# Reading an antibody interface on a Nudix hydrolase, one step at a time

Our target was a Nudix hydrolase domain-containing protein from an archaeon, Candidatus Bathyarchaeota. The Nudix family is best known for cleaving nucleoside diphosphates linked to other groups.

Target sequence: MSRGDGWIDEELFGKIRGIMPLCSVDLLVVYEGKLLLMIRNNEPGKGWWFTPGGRVLYGETLEQTALRELEEETGLTVVGLEKKGVMCHLWPKGHFVTTFFRVDVSDDNVRLNNEHSAYKWVDKITDDLHPFVRQMIEESEIFM

The binder was an antibody Fv, with a heavy chain (HC) and a light chain (LC), each numbered sequentially from its first residue.

Starting design: VH: QVQLQHSGGGLEQPGGSLRISCAASGFPVKYNKMSWVRQAPGKGLQWVSTIEYLDGGTHYADSVRGRFTVSRDTSKNMVYLQMNSLRVEDTALYYCVKFSTSPSFWGQGTLVTVSS VL: DIQMTQSPATLSVSPGETVTLSCRASQSVGDKLAWYRHKAGQAPMILVSGASNRASGAPARFSGSGYGTEFTLTITSLQSEDFAVYYCLQYHQYPLTFGQGTKVEVK

Co-folded model of the target and the binder:
Amino acid sequence: MSRGDGWIDEELFGKIRGIMPLCSVDLLVVYEGKLLLMIRNNEPGKGWWFTPGGRVLYGETLEQTALRELEEETGLTVVGLEKKGVMCHLWPKGHFVTTFFRVDVSDDNVRLNNEHSAYKWVDKITDDLHPFVRQMIEESEIFM
Amino acid sequence: QVQLQHSGGGLEQPGGSLRISCAASGFPVKYNKMSWVRQAPGKGLQWVSTIEYLDGGTHYADSVRGRFTVSRDTSKNMVYLQMNSLRVEDTALYYCVKFSTSPSFWGQGTLVTVSS
Amino acid sequence: DIQMTQSPATLSVSPGETVTLSCRASQSVGDKLAWYRHKAGQAPMILVSGASNRASGAPARFSGSGYGTEFTLTITSLQSEDFAVYYCLQYHQYPLTFGQGTKVEVK
Repeated sequence: MSRGDGWIDEELFGKIRGIMPLCSVDLLVVYEGKLLLMIRNNEPGKGWWFTPGGRVLYGETLEQTALRELEEETGLTVVGLEKKGVMCHLWPKGHFVTTFFRVDVSDDNVRLNNEHSAYKWVDKITDDLHPFVRQMIEESEIFM
Repeated sequence: QVQLQHSGGGLEQPGGSLRISCAASGFPVKYNKMSWVRQAPGKGLQWVSTIEYLDGGTHYADSVRGRFTVSRDTSKNMVYLQMNSLRVEDTALYYCVKFSTSPSFWGQGTLVTVSS
Repeated sequence: DIQMTQSPATLSVSPGETVTLSCRASQSVGDKLAWYRHKAGQAPMILVSGASNRASGAPARFSGSGYGTEFTLTITSLQSEDFAVYYCLQYHQYPLTFGQGTKVEVK
């Protein structure tokens, strides 16, 4: 798994983020009827319980992005992958067109990286969820 | 229960061919990267090849490029390493590995010996 | 190709000691660095990935740090099963490359 293709240094990325909408993927990771949420360490959405995900790199398909981001952020083993929808995430400093996937995994042994500080598995929508996360859960019918 | 079960291996002569196999259970190889890593007697670990998830793109160490082919059968959930034009220096214990930033899952390895 | 150099080559220590192993990359690999413990007769065991993220099955006494070209693995209160060979691996780019290993042996 080579790094370098599609990577953008932080200074250049900051400029691009301010003037262009970006493509991203969000992952609704499911194990035994529960959904994975993770605390974000970086903007946008720092400090929120959010779905794992990330930017589509140059040359990647949406499915390739989904699998790469799951591996990098959780280390979980994928057993199923299903595209569920597309929405815009309009942050104060960022415009993302995000495709969200349902991802079924074989266990719940999340391995955090430095992009997230904690994780939890939830079995229902709660009042304190970020509006973007709530919408993705509802459109994906994760909890039926 | 993720498991990687090796098969194949054995003794071959220089210039010969051998195919080793890895049966994956508990996850589909289609959605997961699979690698071969080897360790020659008295040596360290050496990456040999990787087959990518989804489209099955392949990568090889220079020492085996052109001689070894990694492949998979996603319907049988199998990964293969076809080893042609074998050399004595290919003698090693070959591991099938789910390589990632997550916990690695390693098979037990299969021994390939190349000698005249 | 990115060459990974481990030091020391061999480390002779007593149980209960704290040890630090080093791994240097010939060019930046960012945080794409993993550490493995390899005991004879067993498959390698992942200890750390992402330079500092301890694997879920790895004992708490293992910790990693570093970024770019310089990385360390620290083992606090060394146990009997820790007398083994340790490898670092960069997975930043192909070809994937391991260091040559550090053998940790009983004094």

The site combined a helix, from Glu63 to Thr74, with a neighbouring strand, Val79 to Leu81, and nearby loops that included Thr77, Val78, Asn109 and Arg111. It therefore offered oily patches, acidic side chains and exposed backbone. In the starting design, HC Tyr31 lay against Val78 to Leu81, HC Leu54 against Glu63, Gln64 and Leu67, and HC Asn32 hydrogen-bonded to the backbone of Val78.

Every structure and every outcome here was computed, not measured, so real binding could turn out differently. At each step, mutations were made on the best design so far, which I call the template.

## 1. HC T101R

We began in the third heavy-chain loop. HC Thr101 only grazed the target's Glu71 and Arg111, and the mutation put arginine there.

This design was predicted to bind better, and it became the template. The Arg101 side chain hydrogen-bonded to the backbone of Glu71, Glu72, Glu73 and Arg111, and lay against Glu71, Gly75 and Arg111. Its own backbone also bonded to Glu71, while HC Ser100 gained a bond to the backbone of Gly75. The likely reason is reach: arginine is longer than threonine and has more hydrogen-bonding groups.

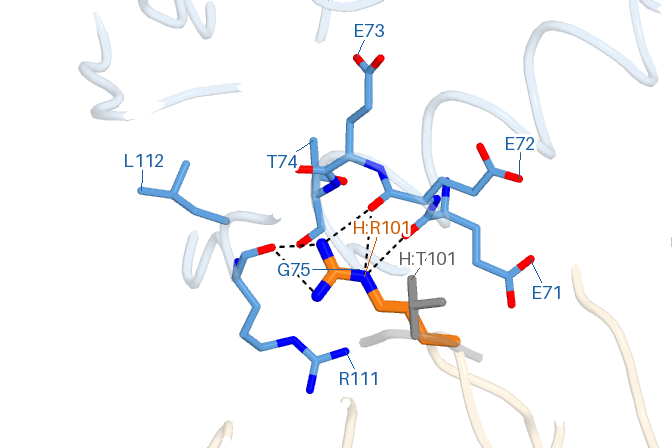
HC T101R beside target residues Glu71 to Gly75, Arg111 and Leu112, with the old side chain in gray, the new one in orange and the target in blue. Only one of the repeated predictions is pictured each time, with dashes for its possible hydrogen bonds; a bond that most other predictions lack is treated as absent in the text.

## 2. HC M34I, LC A51G and LC N53Y

Three mutations came together. HC Met34 and LC Ala51 had no steady contact with the target, and LC Asn53 just brushed Leu112.

The trio was expected to enhance affinity, and all three were carried forward. Yet the contacts hardly moved: LC Tyr53 lightly touched the target's Leu112 and Asn114, and the other two positions still touched nothing steadily. The contacts don't explain the gain, and no single mutation can be credited with it.

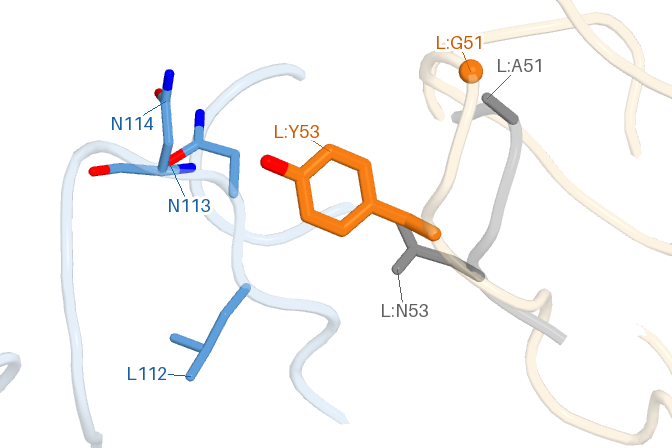
LC N53Y and LC A51G near target residues Leu112, Asn113 and Asn114.

## 3. HC Y31K, HC L54N and HC R101Q

Here three contact residues changed at once. HC Tyr31 covered the target's Leu67 and Val78 to Leu81, HC Leu54 sat on Glu63, Gln64 and Leu67, and HC Arg101 held the Glu71 to Gly75 stretch and Arg111.

The result was predicted to bind far worse, so the template stood. None of the three new residues could be placed reliably against the target. Lysine and asparagine are more polar than the residues they replaced, which probably suited the oily surface around Leu67 poorly, but the loss can't be divided among the three.

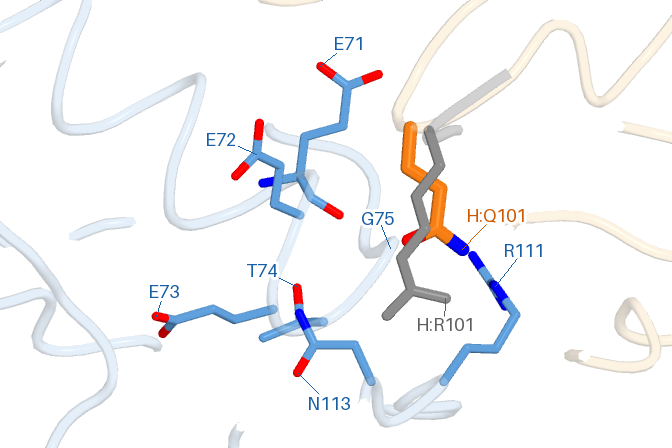
HC R101Q laid onto the earlier design's pose, near target residues Glu71 to Gly75, Arg111 and Asn113.

## 4. HC Y31W

This step isolated HC position 31, exchanging one aromatic residue for a larger one. Tyr31 lay over the target's Leu67, Val78, Val79, Gly80 and Leu81.

The tryptophan design was predicted to bind worse, and it was set aside. Trp31 still covered the same five residues, but HC Leu54 lost its contact with Gln64 and HC Arg101 its contact with Gly75. Perhaps the bulkier ring disturbed its neighbours.

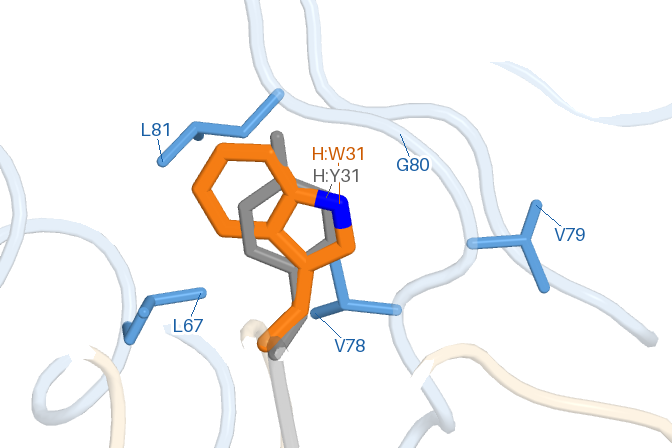
HC Y31W over target residues Leu67 and Val78 to Leu81.

## 5. HC Y53M, HC R101T and LC Y53K

Two different positions numbered 53 changed here. HC Tyr53 packed against the target's Leu67, and its side chain hydrogen-bonded to the backbone of Arg68. LC Tyr53 skimmed Leu112 and Asn114. HC Arg101, with its bonds to the backbone of Glu72 and Arg111, went back to the original threonine.

Affinity was expected to fall sharply, and the template was kept. No new residue had a dependable modelled position. Losing arginine's reach may have contributed, though the other two mutations cloud the picture.

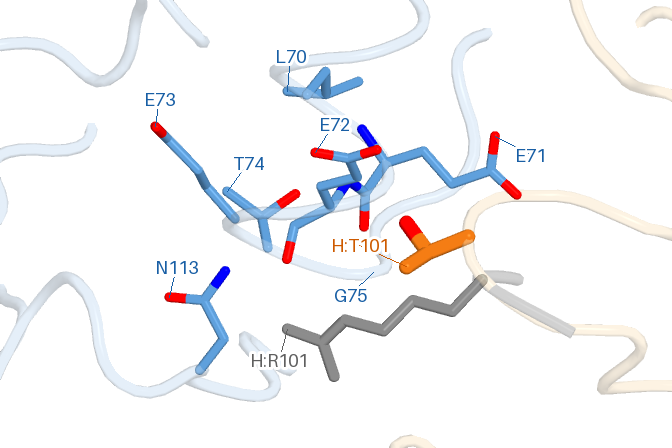
HC R101T laid onto the earlier design's pose, near target residues Leu70 to Gly75 and Asn113.

## 6. LC H92Y

LC His92, in the third light-chain loop, made no steady contact with the target. The mutation gave it a tyrosine.

Predicted binding was about the same, so the template did not change. Tyr92 did reach the target, resting on Arg3 and Gly4, while HC Arg101 lost its contact with Gly75. The new contact may have been worth little, or the loss may have offset it.

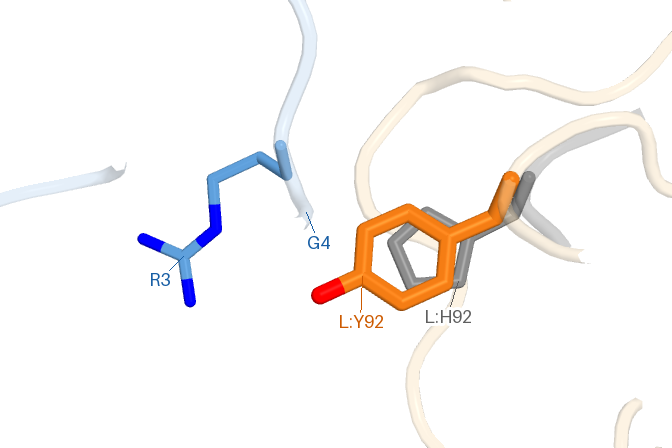
LC H92Y near target residues Arg3 and Gly4.

## 7. HC L54G, HC R101T and LC Y53K

Two mutations from step 5 returned, now joined by glycine in place of HC Leu54, which had packed on the target's Glu63, Gln64 and Leu67.

Again the design was predicted to bind far worse, and it was dropped. Gly54 touched nothing steadily. Thr101 kept one side-chain bond to the backbone of Glu71, the backbone of LC Lys53 bonded to Arg111, and HC Tyr53 gained a bond to Glu71, but HC Ser100 lost its bond to Arg111. Glycine has no side chain to cover Leu67, a plausible part of the cost, though not one isolated here.

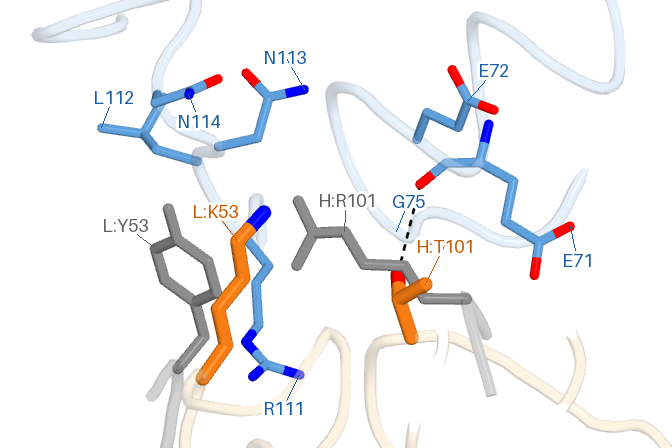
HC R101T and LC Y53K near target residues Glu71, Glu72, Gly75 and Arg111 to Asn114.

## 8. HC G26Q, HC F27K and LC Y53F

HC Gly26 barely met the target's Val79 and Ser106, HC Phe27 packed on Thr77, and LC Tyr53 made its light contacts with Leu112 and Asn114. All three were replaced.

A large loss of affinity was predicted, and the template stayed in place. None of the new side chains settled into a trustworthy position. Trading an aromatic ring for a charged chain at HC 27 is one possible culprit, but this step can't separate it from the others.

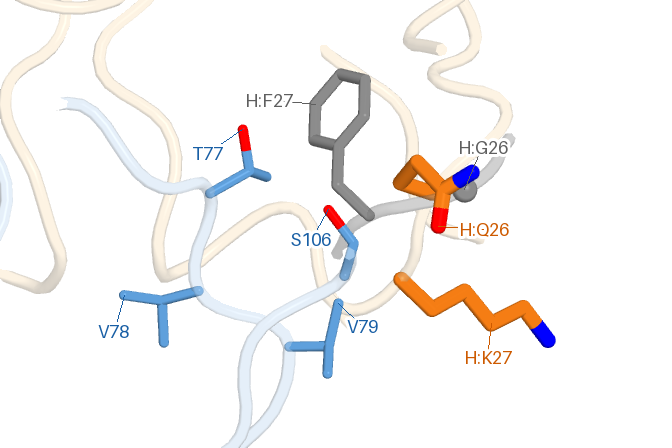
HC F27K and HC G26Q near target residues Thr77, Val78, Val79 and Ser106.

## 9. HC V29I

HC Val29 sits in the first heavy-chain loop but had no steady contact with the target. Isoleucine adds a single carbon.

The variant was predicted to bind about as well as the template, which was retained. Ile29 also stayed clear of the target, although LC Tyr94 now packed on Met1. The two side chains are similar in size and oiliness, so a small effect is unsurprising.

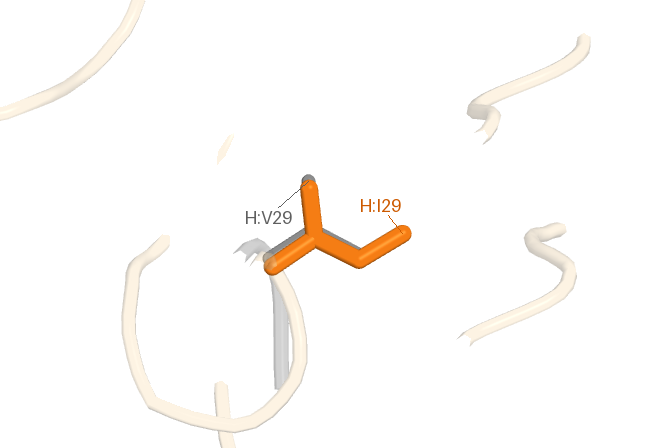
HC V29I, with no target residue close enough to be drawn.

## 10. HC F27M and HC Y53I

Both aromatic residues gave way to aliphatic ones. HC Phe27 lay on the target's Thr77, while HC Tyr53 combined packing on Leu67 with a side-chain bond to the backbone of Arg68.

This pair was expected to reduce affinity and went no further. Met27 kept Thr77 and Ile53 kept Leu67, but the bond to Arg68 disappeared. HC Lys98 also lost its contacts with Thr77, and HC Ser100 its bond to Arg111. Isoleucine has no hydroxyl to replace tyrosine's hydrogen bond, which may explain part of the loss.

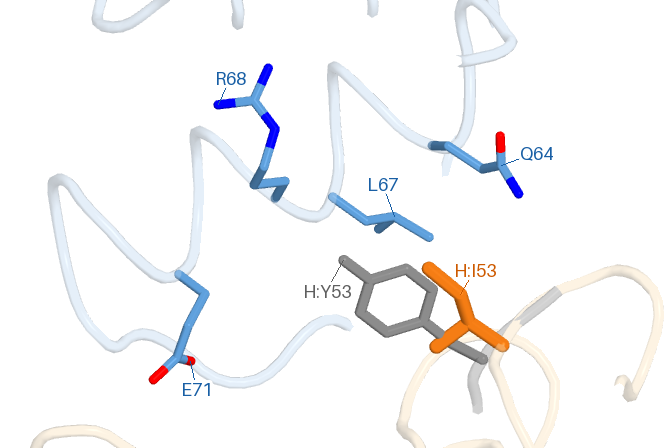
HC Y53I near target residues Gln64, Leu67, Arg68 and Glu71.

## 11. HC Y31M

Position 31 was tested alone again, this time with a flexible, non-aromatic side chain in place of the tyrosine that spanned the target's Leu67 and Val78 to Leu81.

It was predicted to bind worse, leaving the template unchanged. Met31 touched only Val78 and Leu81. HC Arg101 gained a bond to the backbone of Leu112 but lost its packing on Gly75. Without an aromatic ring, the side chain probably covered the oily surface less fully.

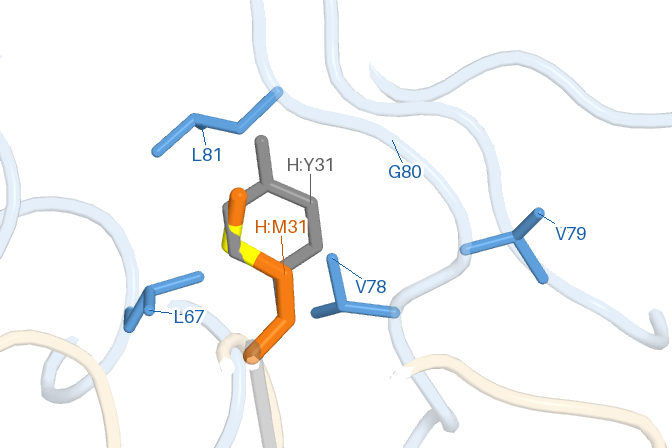
HC Y31M over target residues Leu67 and Val78 to Leu81.

## 12. HC N32V, HC F99V and HC S100K

HC Asn32 used its side chain to bond to the backbone of the target's Val78. HC Phe99 touched Glu71 only lightly, and HC Ser100 bonded to the backbone of Gly75 and to Arg111. All three were mutated.

The combination was predicted to bind far worse and was not adopted. The model gave no reliable placement for any of the new residues. Valine's side chain cannot form Asn32's hydrogen bond, a likely but unisolated contribution.

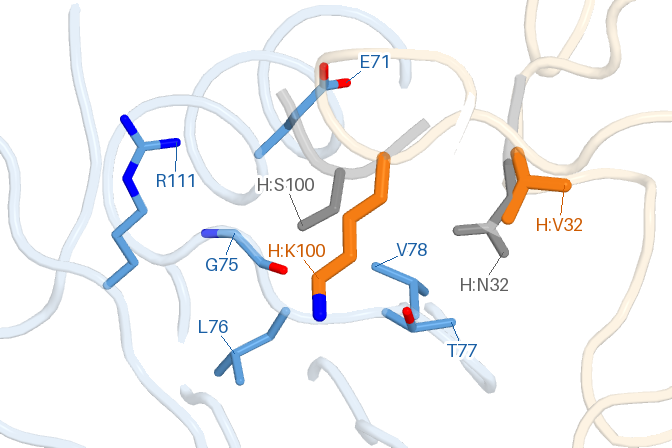
HC S100K and HC N32V near target residues Glu71, Gly75 to Val78 and Arg111.

## 13. LC H92D

The light-chain position from step 6 came back. His92, which had no steady target contact, became aspartate.

No real change in affinity was predicted, and the template held. Asp92 merely brushed the target's Ser2, and HC Arg101 lost its contact with Gly75. Since an aromatic and an acidic residue both left predicted binding about level, this position seems to carry little weight.

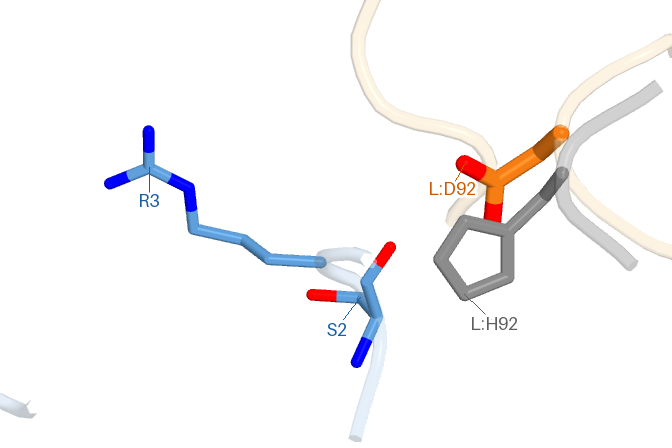
LC H92D near target residues Ser2 and Arg3.

## 14. HC Y31F and HC S100D

Phenylalanine removed only the hydroxyl of HC Tyr31, which covered the target's Leu67 and Val78 to Leu81. Alongside it, aspartate replaced HC Ser100, the partner of Gly75 and Arg111.

The pair was predicted to bind worse, so neither mutation was kept. Phe31 covered the same five residues, and Asp100 formed a salt bridge with Arg111. However, the bond from position 100 to the Gly75 backbone was gone, as was HC Arg101's packing on Gly75. The new charge pairing apparently did not make up for the losses, and the share of each mutation is unknown.

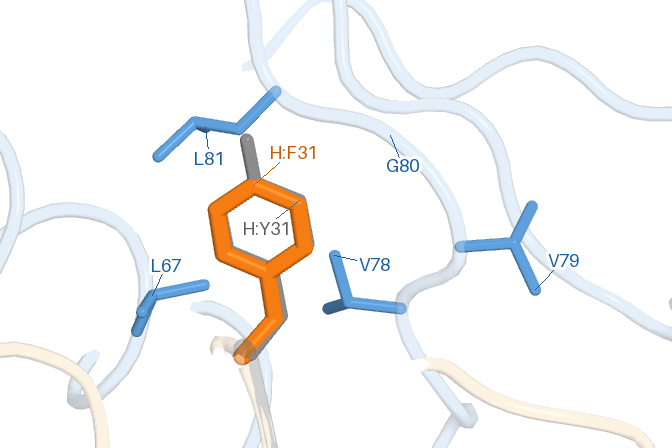
HC Y31F over target residues Leu67 and Val78 to Leu81.

## 15. HC G26D, HC Y31S and LC S56E

HC Gly26 made slight contact with the target's Val79 and Ser106, HC Tyr31 spanned its oily patch, and LC Ser56 hydrogen-bonded to Asn109. These became aspartate, serine and glutamate.

Predicted affinity dropped heavily, and the template survived. The three new residues had no clear modelled placement. Serine is too small to cover what tyrosine covered, which probably hurt, but the two added acids may have mattered as well.

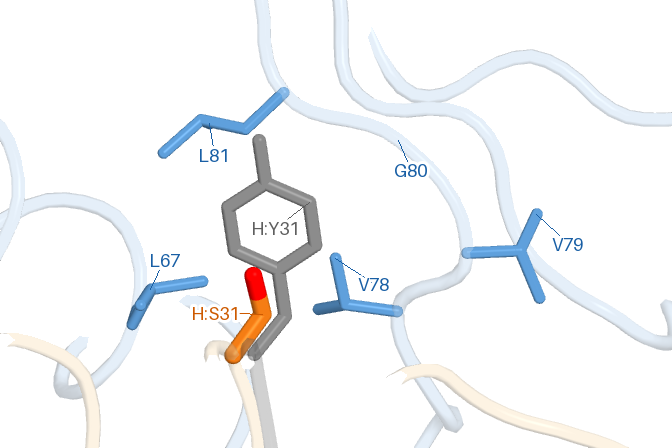
HC Y31S near target residues Leu67 and Val78 to Leu81.

## 16. HC L54I, HC D55T and HC S100Y

HC Leu54 packed on the target's Glu63, Gln64 and Leu67, its neighbour HC Asp55 grazed Gln64, and HC Ser100 bonded to Gly75 and Arg111. Isoleucine, threonine and tyrosine took their places.

This design was predicted to bind far worse and was rejected. None of the replacements could be positioned with confidence. Tyrosine is much larger than serine and may not have fitted at position 100, though the step does not test that alone.

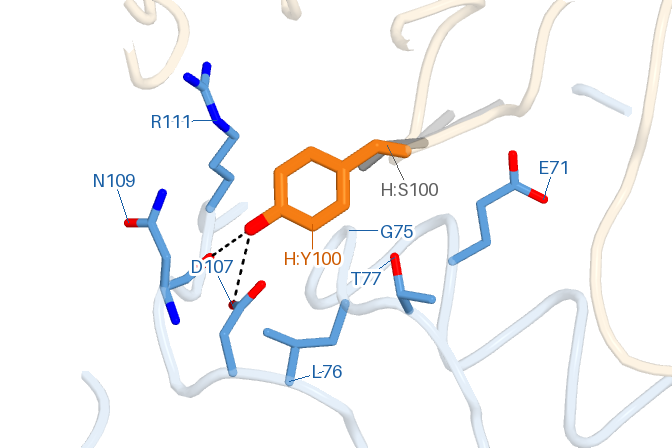
HC S100Y near target residues Glu71, Gly75 to Thr77, Asp107, Asn109 and Arg111.

## 17. HC P103K and LC Y91T

Neither HC Pro103 nor LC Tyr91 had a steady contact with the target. They became lysine and threonine.

The pair was expected to enhance affinity and became the new template. Lys103 and Thr91 still did not touch the target steadily. HC Arg101 gained a bond to the backbone of Leu112 but lost its own backbone bond to Glu71, while HC Lys98 and HC Ser100 lost bonds to Thr77 and Arg111. These contacts do not explain the gain, nor show which mutation produced it.

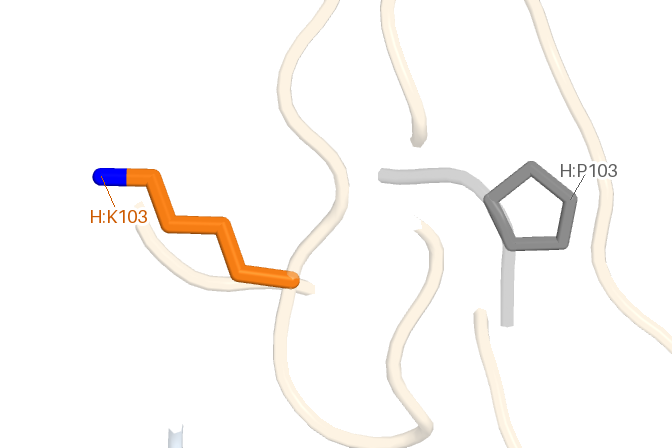
HC P103K, with the old binder laid onto the new pose and no target residue close enough to be drawn.

## The final design, and what this target wants

The last template was the best overall, and it was predicted to bind far better than the starting design. It carried HC M34I, T101R and P103K with LC A51G, N53Y and Y91T.

Final design: VH: QVQLQHSGGGLEQPGGSLRISCAASGFPVKYNKISWVRQAPGKGLQWVSTIEYLDGGTHYADSVRGRFTVSRDTSKNMVYLQMNSLRVEDTALYYCVKFSRSKSFWGQGTLVTVSS VL: DIQMTQSPATLSVSPGETVTLSCRASQSVGDKLAWYRHKAGQAPMILVSGGSYRASGAPARFSGSGYGTEFTLTITSLQSEDFAVYYCLQTHQYPLTFGQGTKVEVK

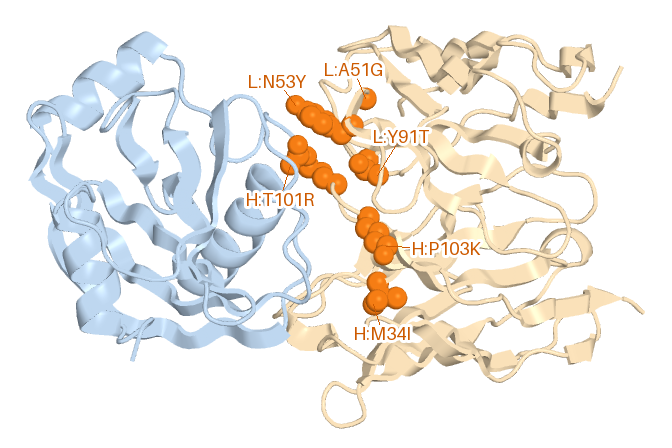
The whole final complex, with the target in pale blue, the binder in pale orange and the side chains that differ from the start as orange spheres.

The predictions favored an oily, aromatic centre framed by hydrogen bonds. At HC 31, they preferred tyrosine over the target's Leu67 and Val78 to Leu81: tryptophan and methionine each did worse alone, and phenylalanine, lysine and serine appeared only in losing combinations. Leucine at HC 54 suited the Leu67 patch, and tyrosine at HC 53 added a bond to the Arg68 backbone. Their replacements also lost, but always in company.

At HC 101, the clearest gain came from a long, positively charged arginine reaching the backbone around Glu72 and Arg111. Nearby, the predictions were consistent with keeping a small, polar serine at HC 100, asparagine at HC 32 and phenylalanine at HC 27, although none of these was tested alone. LC 53 remains less certain: tyrosine arrived in a winning group, while lysine and phenylalanine appeared in losing ones.

What the predictions advise against is putting polar or very small side chains over the oily patch, or changing several contact residues at once. HC 29 and LC 92 tolerated the changes tried. The gains in steps 2 and 17 are also a reminder that positions with little or no target contact can matter, even when the contacts do not show why.